The target was a nuclear transport factor 2 family protein from Sphingomonadales, possibly one domain of it: MTNLTEFAQQWIDDWNSHVLERVLDHYSEDAEFRSPFAEKRTGNGIVKGKAALRNSWGPAFALRPNLKFTLKNCFVGHRTLAIHYSDELGREVIETLVFDENGKATFGSGCYA

The starting binder was a nanobody (VHH): DVQLVESGGGLVQPGGSLRLSCAASGRTFSDDVMGWFRQAPGKEREFVVAISSDGSSHDAVSLEGRFTISRDNAKNTVYLQINSLRPEDTAVYYCASSRLDEEFPGSPDGYTQYWGQGTLVTVSS

Predicted complex (target, then binder):
């Protein structure tokens, strides 16, 4: 049984570690990520594949050296998790993740207030 | 017009070292995050290392600390020192400049990015 509530806190902790590979370890090789900010790079707001995620998120910690997510709540569905957190810039975010049978995220979508 | 021009690539022996340079023109990059990416034949481009405007660096853990970035803002230039070269480091190395979107400095992907044309590093075995 995958404990998605524990996953939510681990995901937050891994982002706060500023070690990108710890975050990426949660994602499958063919994972898809959607973000309103990705459109300039992909033309449609979709980043496909772990290699593309690594490239998209690679500069993140240099761009935001004080990056810190604070877990607010999470909601669990069928192999689906919605993580509500705030960031160091005061933004409220819902990250929705969908998982495969092996517990790897195959889909992620960041939604912002 | 923004231009990033990489140089310093070439053929090197395994275990050797190489220093790449990236000269920027067309705007001042002292406030930007500068970074290096690479693309091996047949593979996707991958993140190597980035350096913030204040000089702190962030590298990909899988590279085992063999890659060191530095910057000289007076010369508008960023450098990549590559040590303990291995055949799998063979790739075209790209310099990139990134800056947070001023209106929406939100998620980890909320930035704009400019790319150089690349410089080839070949590690013979």
């Amino acid at each position: 049984m995958t404990n998605l509530t524990e996953f939510a806190q681990q995901w937050i902790d891994d982002w706060n570690s500023h070690v990108l590979e710890r975050v990426l370890d949660h994602y499958s090789e063919d994972a898809e990520f959607r973000s309103p900010f990705a459109e300039k790079r992909t033309g449609n707001g979709i980043v496909k594949g772990k290699a593309a995620l690594r490239n998209s998120w690679g500069p993140a910690f240099a761009l935001r050296p004080n990056l810190k997510f604070t877990l607010k709540n999470c909601f669990v569905g069928h192999r689906t998790l919605a993580i509500h957190y705030s960031d160091e810039l005061g933004r409220e975010v819902i990250e929705t993740l969908v998982f495969d049978e092996n517990g790897k995220a195959t889909f992620g979508s960041g939604c912002y207030a | 017009d923004v231009q990033l021009v990489e140089s310093g690539g070439g053929l090197v022996q395994p275990g050797g070292s190489l220093r790449l340079s990236c000269a920027a023109s067309g705007r001042t990059f002292s406030d930007d995050v500068m970074g290096w990416f690479r693309q091996a034949p047949g593979k996707e481009r991958e993140f190597v290392v980035a350096i913030s405007s204040d000089g702190s660096s962030h590298d990909a853990v899988s590279l085992e600390g063999r890659f060191t970035i530095s910057r000289d803002n007076a010369k508008n230039t960023v450098y990549l020192q590559i040590n303990s070269l291995r055949p799998e480091d063979t790739a075209v190395y790209y310099c990139a400049s990134s800056r947070l979107d001023e209106e929406f400095p939100g998620s980890p992907d909320g930035y704009t990015q400019y790319w150089g044309q690349g410089t080839l590093v070949t590690v013979s075995s």

The site combined a helical stretch of the target, R54 to L63, with the basic pair K40 and R41 and a largely aromatic region around W15, F37 and Y112. The binder's framework lay against target N55, its CDR1 and CDR2 met target A62, and its CDR3 reached across the rest. Numbering is sequential along each chain and follows no antibody scheme. All structures and effects on binding were computed from a model's view of the interface, and none was measured.

## Trial 1: H58L and Y111E

In the starting binder, H58 of CDR2 rested on target F61 and A62. Y111 of CDR3 lay against target R41, P59 and L63 and hydrogen-bonded to R41 and the S56 backbone. Replacing both was predicted to destabilize the complex severely. No reliable pose emerged. Glutamate would cover the nonpolar P59 and L63 poorly, although H58L may also have contributed.

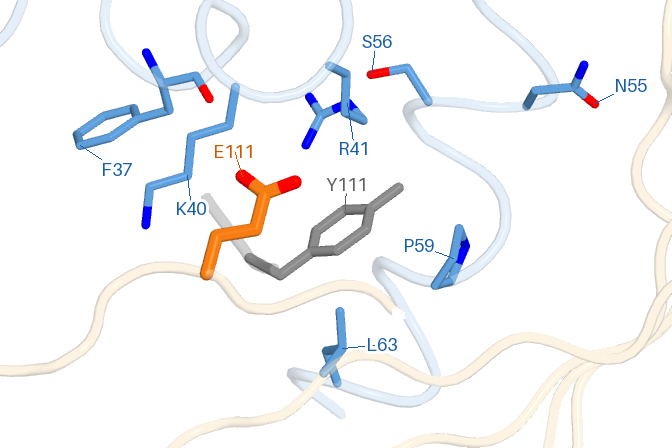
Y111E laid onto the earlier pose near target K40, R41, P59 and L63, with the old side chain gray, the new one orange and target residues blue. Each close-up shows one of several predicted models, with close polar atoms joined by dashes; the text counts only contacts that most of the models share.

## Trial 2: V33I and S52G

Binder V33, in CDR1, touched target A62 and L63, and binder S52, in CDR2, also touched A62. The edited nanobody was less likely to bind, by the model, and could not be placed with confidence. Isoleucine may have crowded the helix, or glycine may have loosened CDR2.

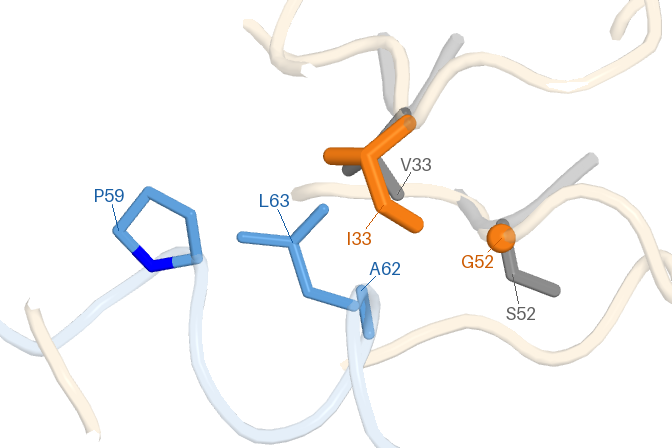
V33I and S52G beside target P59, A62 and L63.

## Trial 3: P105A and P108Q

Of these CDR3 prolines, P105 only grazed target L89 and R91, while P108 sat against target W15. The edits left predicted binding about the same and were not kept. A105 remained marginal, but Q108 reached target W15, W57 and F69 and hydrogen-bonded to Y85 and Y112. The cost of burying a polar amide among aromatic rings may have offset those gains.

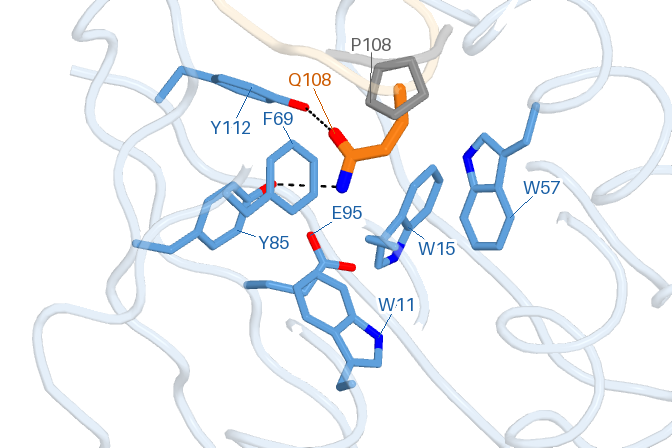
P108Q among target W15, W57, F69, Y85 and Y112.

## Trial 4: G106L and Y111P

Binder G106 made a backbone hydrogen bond to target R64, and Y111 spanned target R41, P59 and L63. This pair of edits was predicted to weaken binding greatly, and the model found no dependable arrangement. Proline removed both the aromatic ring and a backbone NH, while leucine reduced the loop's freedom to turn. Either could have disturbed CDR3.

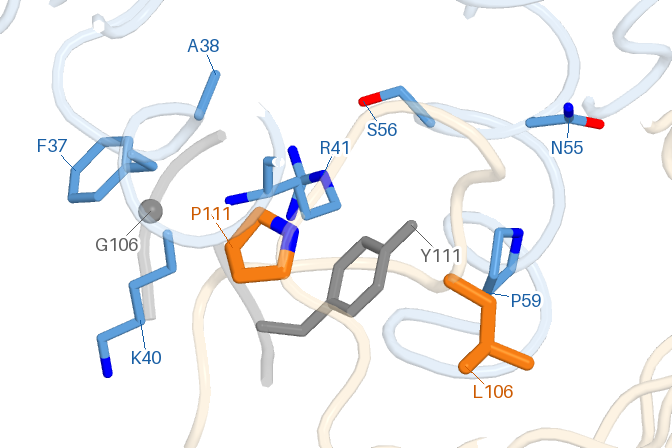
Y111P and G106L laid onto the earlier pose near target F37, K40, R41 and P59.

## Trial 5: I51A, S52I and L100D

In the binder, I51 brushed target A62, S52 rested on it, and L100 lay against target L63 and R64. The variant was far less likely to bind, by the model, and its pose was uncertain. Aspartate might complement R64 but would be a poor partner for L63. The CDR2 edits could equally have been responsible.

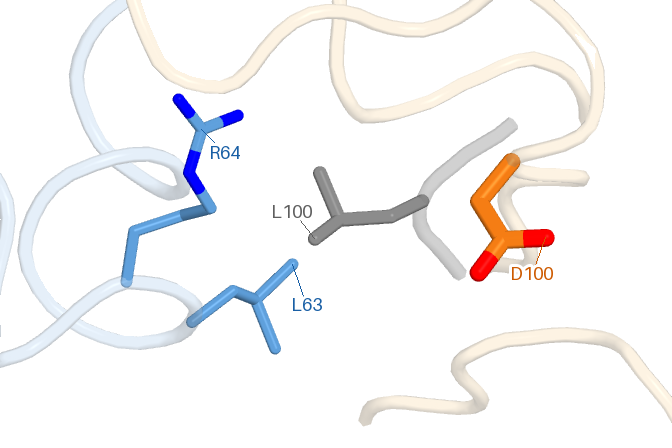
L100D next to target L63 and R64.

## Trial 6: V33I and R99K

Binder V33 contacted target A62 and L63, whereas R99 in CDR3 scarcely reached L63. Together the edits were predicted to destabilize the complex markedly, leaving no trustworthy pose. Both substitutions were conservative, and the contacts did not explain so large an effect. V33I was shared with trial 2, which cast suspicion on extra bulk there without isolating it.

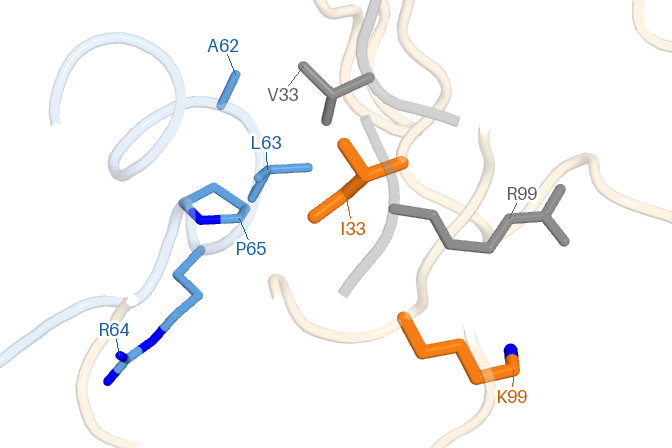
V33I and R99K near target A62, L63, R64 and P65.

## Trial 7: R99Q, S107R and P108L

Binder R99 lay at the fringe of target L63. S107 touched target F37 and Y112, hydrogen-bonding to the latter, and P108 touched target W15. Predicted stability was essentially unchanged, so the starting design stayed in place. Q99 and R107 reproduced the old contacts, L108 added target W57, A60 and L67, and binder F47 gained target P59. Position 108 appeared to have room for a larger side chain, though the extra packing brought no net benefit in this combination.

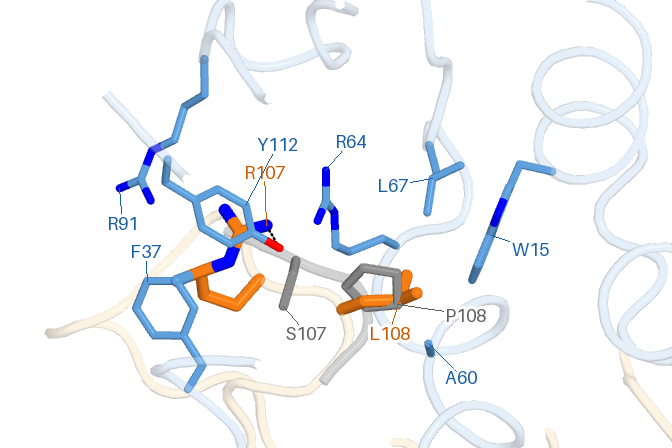
S107R and P108L near target W15, F37, A60, L67 and Y112.

## Trial 8: H58M and S107M

Binder H58 leaned on target F61 and A62, and S107 on target F37 and Y112. The double methionine variant was predicted to weaken binding, and no convincing pose was obtained. It gave up a ring beside F61 and a side chain able to hydrogen-bond readily with Y112, but the effects could not be separated.

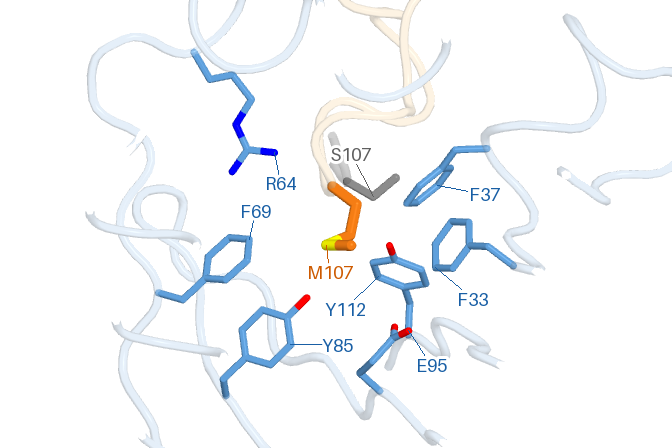
S107M near target F37, R64, Y85 and Y112.

## Trial 9: V33W, Y111W and Q113D

Binder V33 and Y111 both bore on target L63, with Y111 also covering R41 and P59. Binder Q113 only skimmed those last two residues. By the model, the triple variant was much less likely to bind, and its position on the target was unresolved. Two bulky tryptophans may have overfilled the space around L63, and Y111W also removed the hydroxyl suited to bonding with the target's S56 backbone.

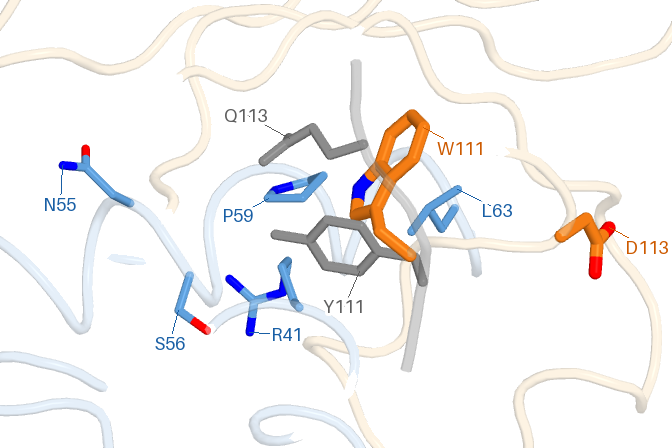
Y111W and Q113D near target R41, S56, P59 and L63.

## Trial 10: S52V, H58Y and S98E

Binder S52 and H58 met at target A62, H58 also touched F61, and S98 of CDR3 contacted target L63. The combination was predicted to destabilize the complex. Without a credible pose the cause stayed open, though a charge beside L63 or a branched side chain against A62 could have been unfavorable.

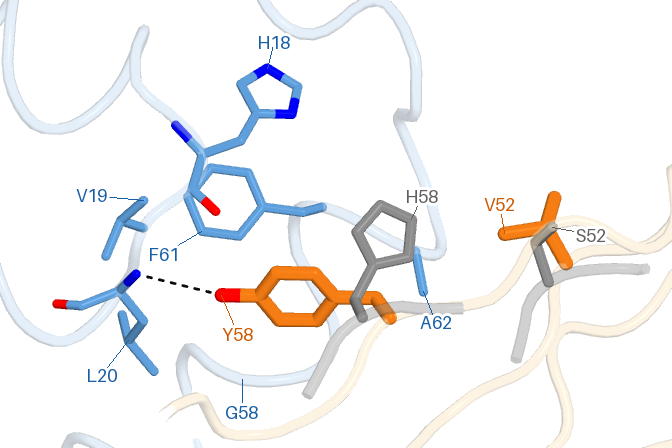
H58Y and S52V near target H18, L20, F61 and A62.

## Trial 11: S107G

Binder S107 lay against target F37 and Y112 and hydrogen-bonded to Y112. Removing its side chain was predicted to strengthen binding, and this variant became the best design so far. G107 formed a backbone hydrogen bond to target R64, taking over from G106, while binder L100 lost contact with target L63. Glycine probably let the loop settle into a better conformation. Because the edit came alone, it showed that the serine's contacts were dispensable in the model.

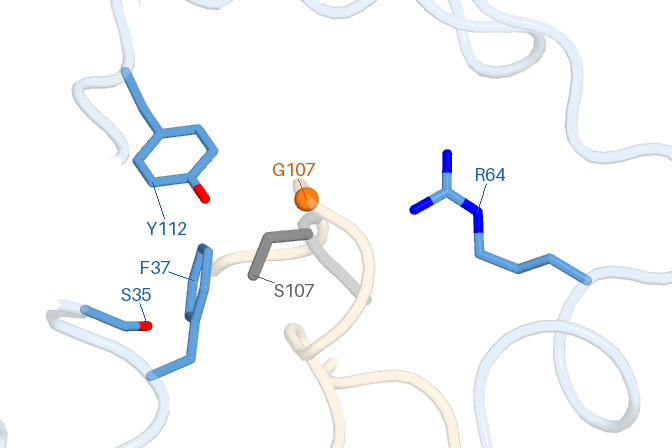
S107G beside target S35, F37, R64 and Y112.

## Trial 12: V33A, H58Y and P105E

In the design carrying G107, binder V33 touched target A62 and L63, and H58 touched target F61 and A62. Binder P105 now rested on target R91 and made a backbone hydrogen bond to it. The edits were predicted to stabilize the complex, and all three were carried forward.

A33 and Y58 kept their predecessors' partners, while E105 moved onto target F37 and Y112. Binder F104 left target F37 for R64 and took over the backbone bond to R91. Binder L100 regained target L63 as S98 lost it. A smaller residue at 33, a broader ring at 58 or the rearranged loop could each have helped. The result also suggested that H58Y had not been the main problem in trial 10.

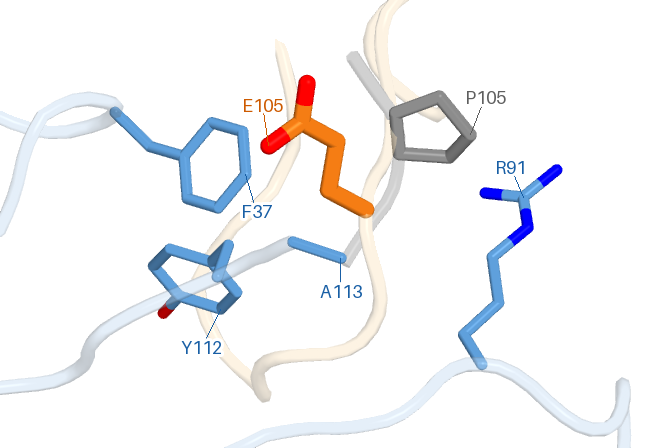
P105E near target F37, R91 and Y112.

## Trial 13: Y111E

Binder Y111 still covered target R41, P59 and L63, with hydrogen bonds to R41 and the S56 backbone. Changed alone to glutamate, it was predicted to weaken binding sharply, and the edit was dropped. E111 formed a salt bridge with target K40, but binder D101 and E103 lost theirs to that lysine, and binder F37 left target N55. New contacts elsewhere, including backbone bonds to target R41 and R91, did not compensate. The tyrosine's combination of packing and hydrogen bonding seemed to matter far more than another acid, consistent with trials 1, 4 and 9.

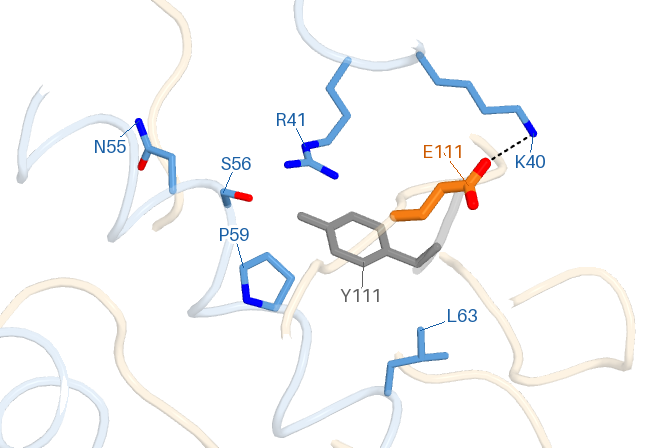
Y111E near target K40, R41, S56, P59 and L63.

## Trial 14: L100K and E105M

Binder L100 contacted target L63 and R64, and E105 contacted target F37 and Y112. The model judged the variant far less likely to bind. The pose shifted, leaving K100 barely in reach of target L89 and M105 with a backbone hydrogen bond to R91. Binder A33 lost target A62, and framework residues F37 and R45 lost target N55, although some contacts formed elsewhere. Adding a positive charge and removing a negative one near the target's R64 and R91 plausibly displaced the loop.

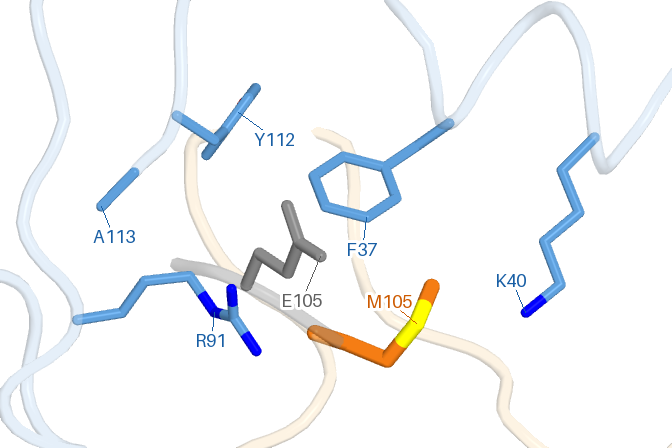
E105M near target F37, K40, R91 and Y112.

## Trial 15: S98F and P108V

By this stage binder S98 hardly touched target P59 and L63, while P108 was nestled against target W15, W57 and F69. The edits were predicted to stabilize the complex and were both retained. F98 packed against P59 and L63, and V108 preserved the proline's aromatic contacts. Filling the gap over a nonpolar patch with phenylalanine was the more evident explanation, although neither edit was tried alone.

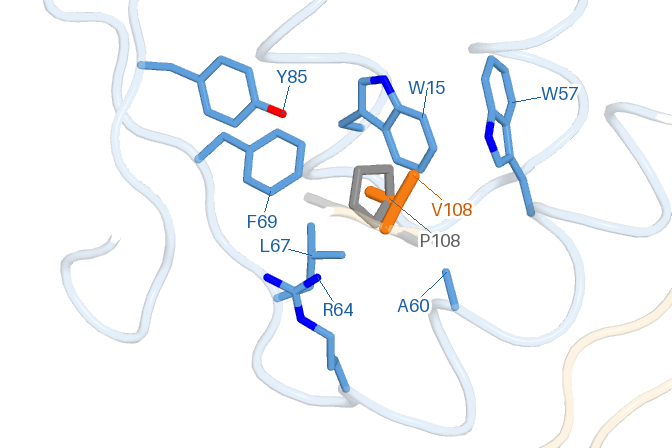
P108V among target W15, W57, L67 and F69.

## Trial 16: A50L and D54G

In the binder's CDR2, A50 just brushed target A62, and D54 had no consistent contact. The resulting nanobody was more likely to bind, by the model, and became the best design so far. L50 lay on target G58 and A62, with binder F47 giving up G58. Binder Y58 left A62 and hydrogen-bonded to the backbone of target H18 and L20. Leucine probably suited the flat surface left by these small helix residues. G54 made no lasting contact but may have influenced the loop's shape.

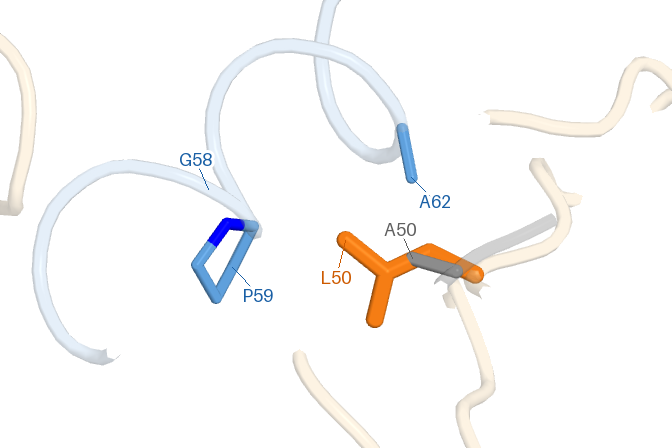
A50L over target G58, P59 and A62.

## Trial 17: Y58I and F98I

Binder Y58 touched target F61 and hydrogen-bonded to the backbone of H18 and L20, while F98 covered target P59 and L63. Exchanging both rings for isoleucine was predicted to weaken binding substantially, and the edits were discarded. I58 touched F61 and A62 but could not make the hydrogen bonds. I98 kept the same partners with a smaller surface. Binder F47 lost target R54, L50 slid from G58 to P59, and a new salt bridge from binder E105 to target R91 did not make up the difference. The missing hydroxyl and reduced aromatic packing were both plausible causes.

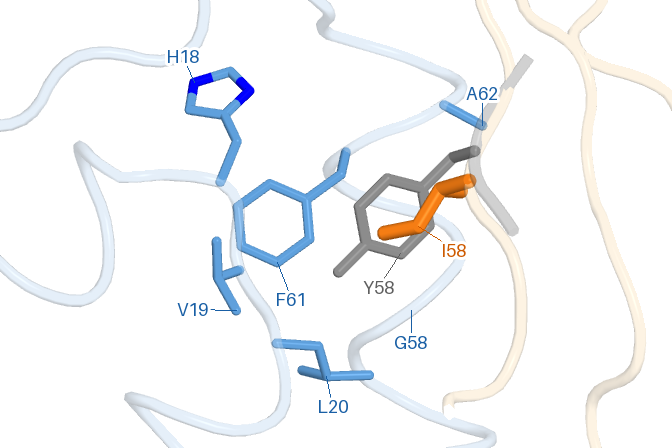
Y58I near target H18, L20, F61 and A62.

## The final design and the target's preferences

The best design overall came from trial 16 and carried V33A, A50L, D54G, H58Y, S98F, P105E, S107G and P108V. It had a confidently modelled interface and was predicted to bind far more strongly than the starting nanobody.

Its sequence was: DVQLVESGGGLVQPGGSLRLSCAASGRTFSDDAMGWFRQAPGKEREFVVLISSGGSSYDAVSLEGRFTISRDNAKNTVYLQINSLRPEDTAVYYCASFRLDEEFEGGVDGYTQYWGQGTLVTVSS

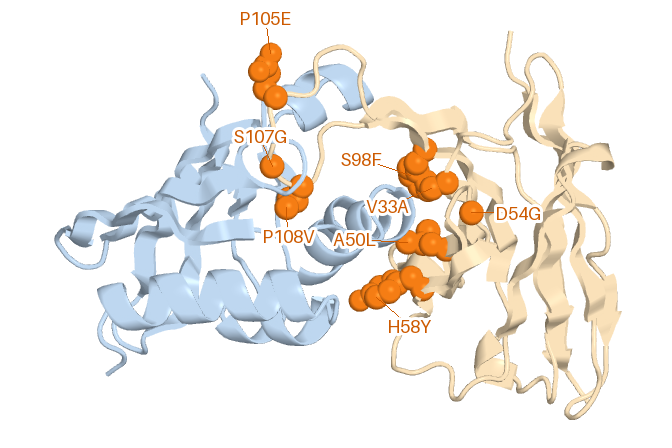
The whole final complex, with the target pale blue, the binder pale orange and side chains that differ from the start shown as orange spheres.

The predictions favored close, mostly nonpolar coverage of the target helix from G58 to L63. The clearest requirement was tyrosine at binder position 111, bridging target R41, P59 and L63 and bonding to the S56 backbone. With less certainty, since these edits came in groups, they favored phenylalanine at 98 over P59 and L63, leucine at 50 over G58 and A62, and small residues at 33 and 52. Tyrosine at 58 supplied both a ring for target F61 and a hydroxyl for the nearby backbone.

Elsewhere in CDR3, the model preferred glycine at 107 and accommodated a compact nonpolar residue at 108 against target W15, W57 and F69. Binder D101, E103 and D109 paired with target K40 and R41, and framework residues F37, R45 and F47 held target N55, though none of these was edited. The changes to avoid, on these predictions, were replacing Y111, adding bulk at 33, putting a charge at 98 or 100 beside target L63, and exchanging the rings at 58 and 98 for aliphatic side chains.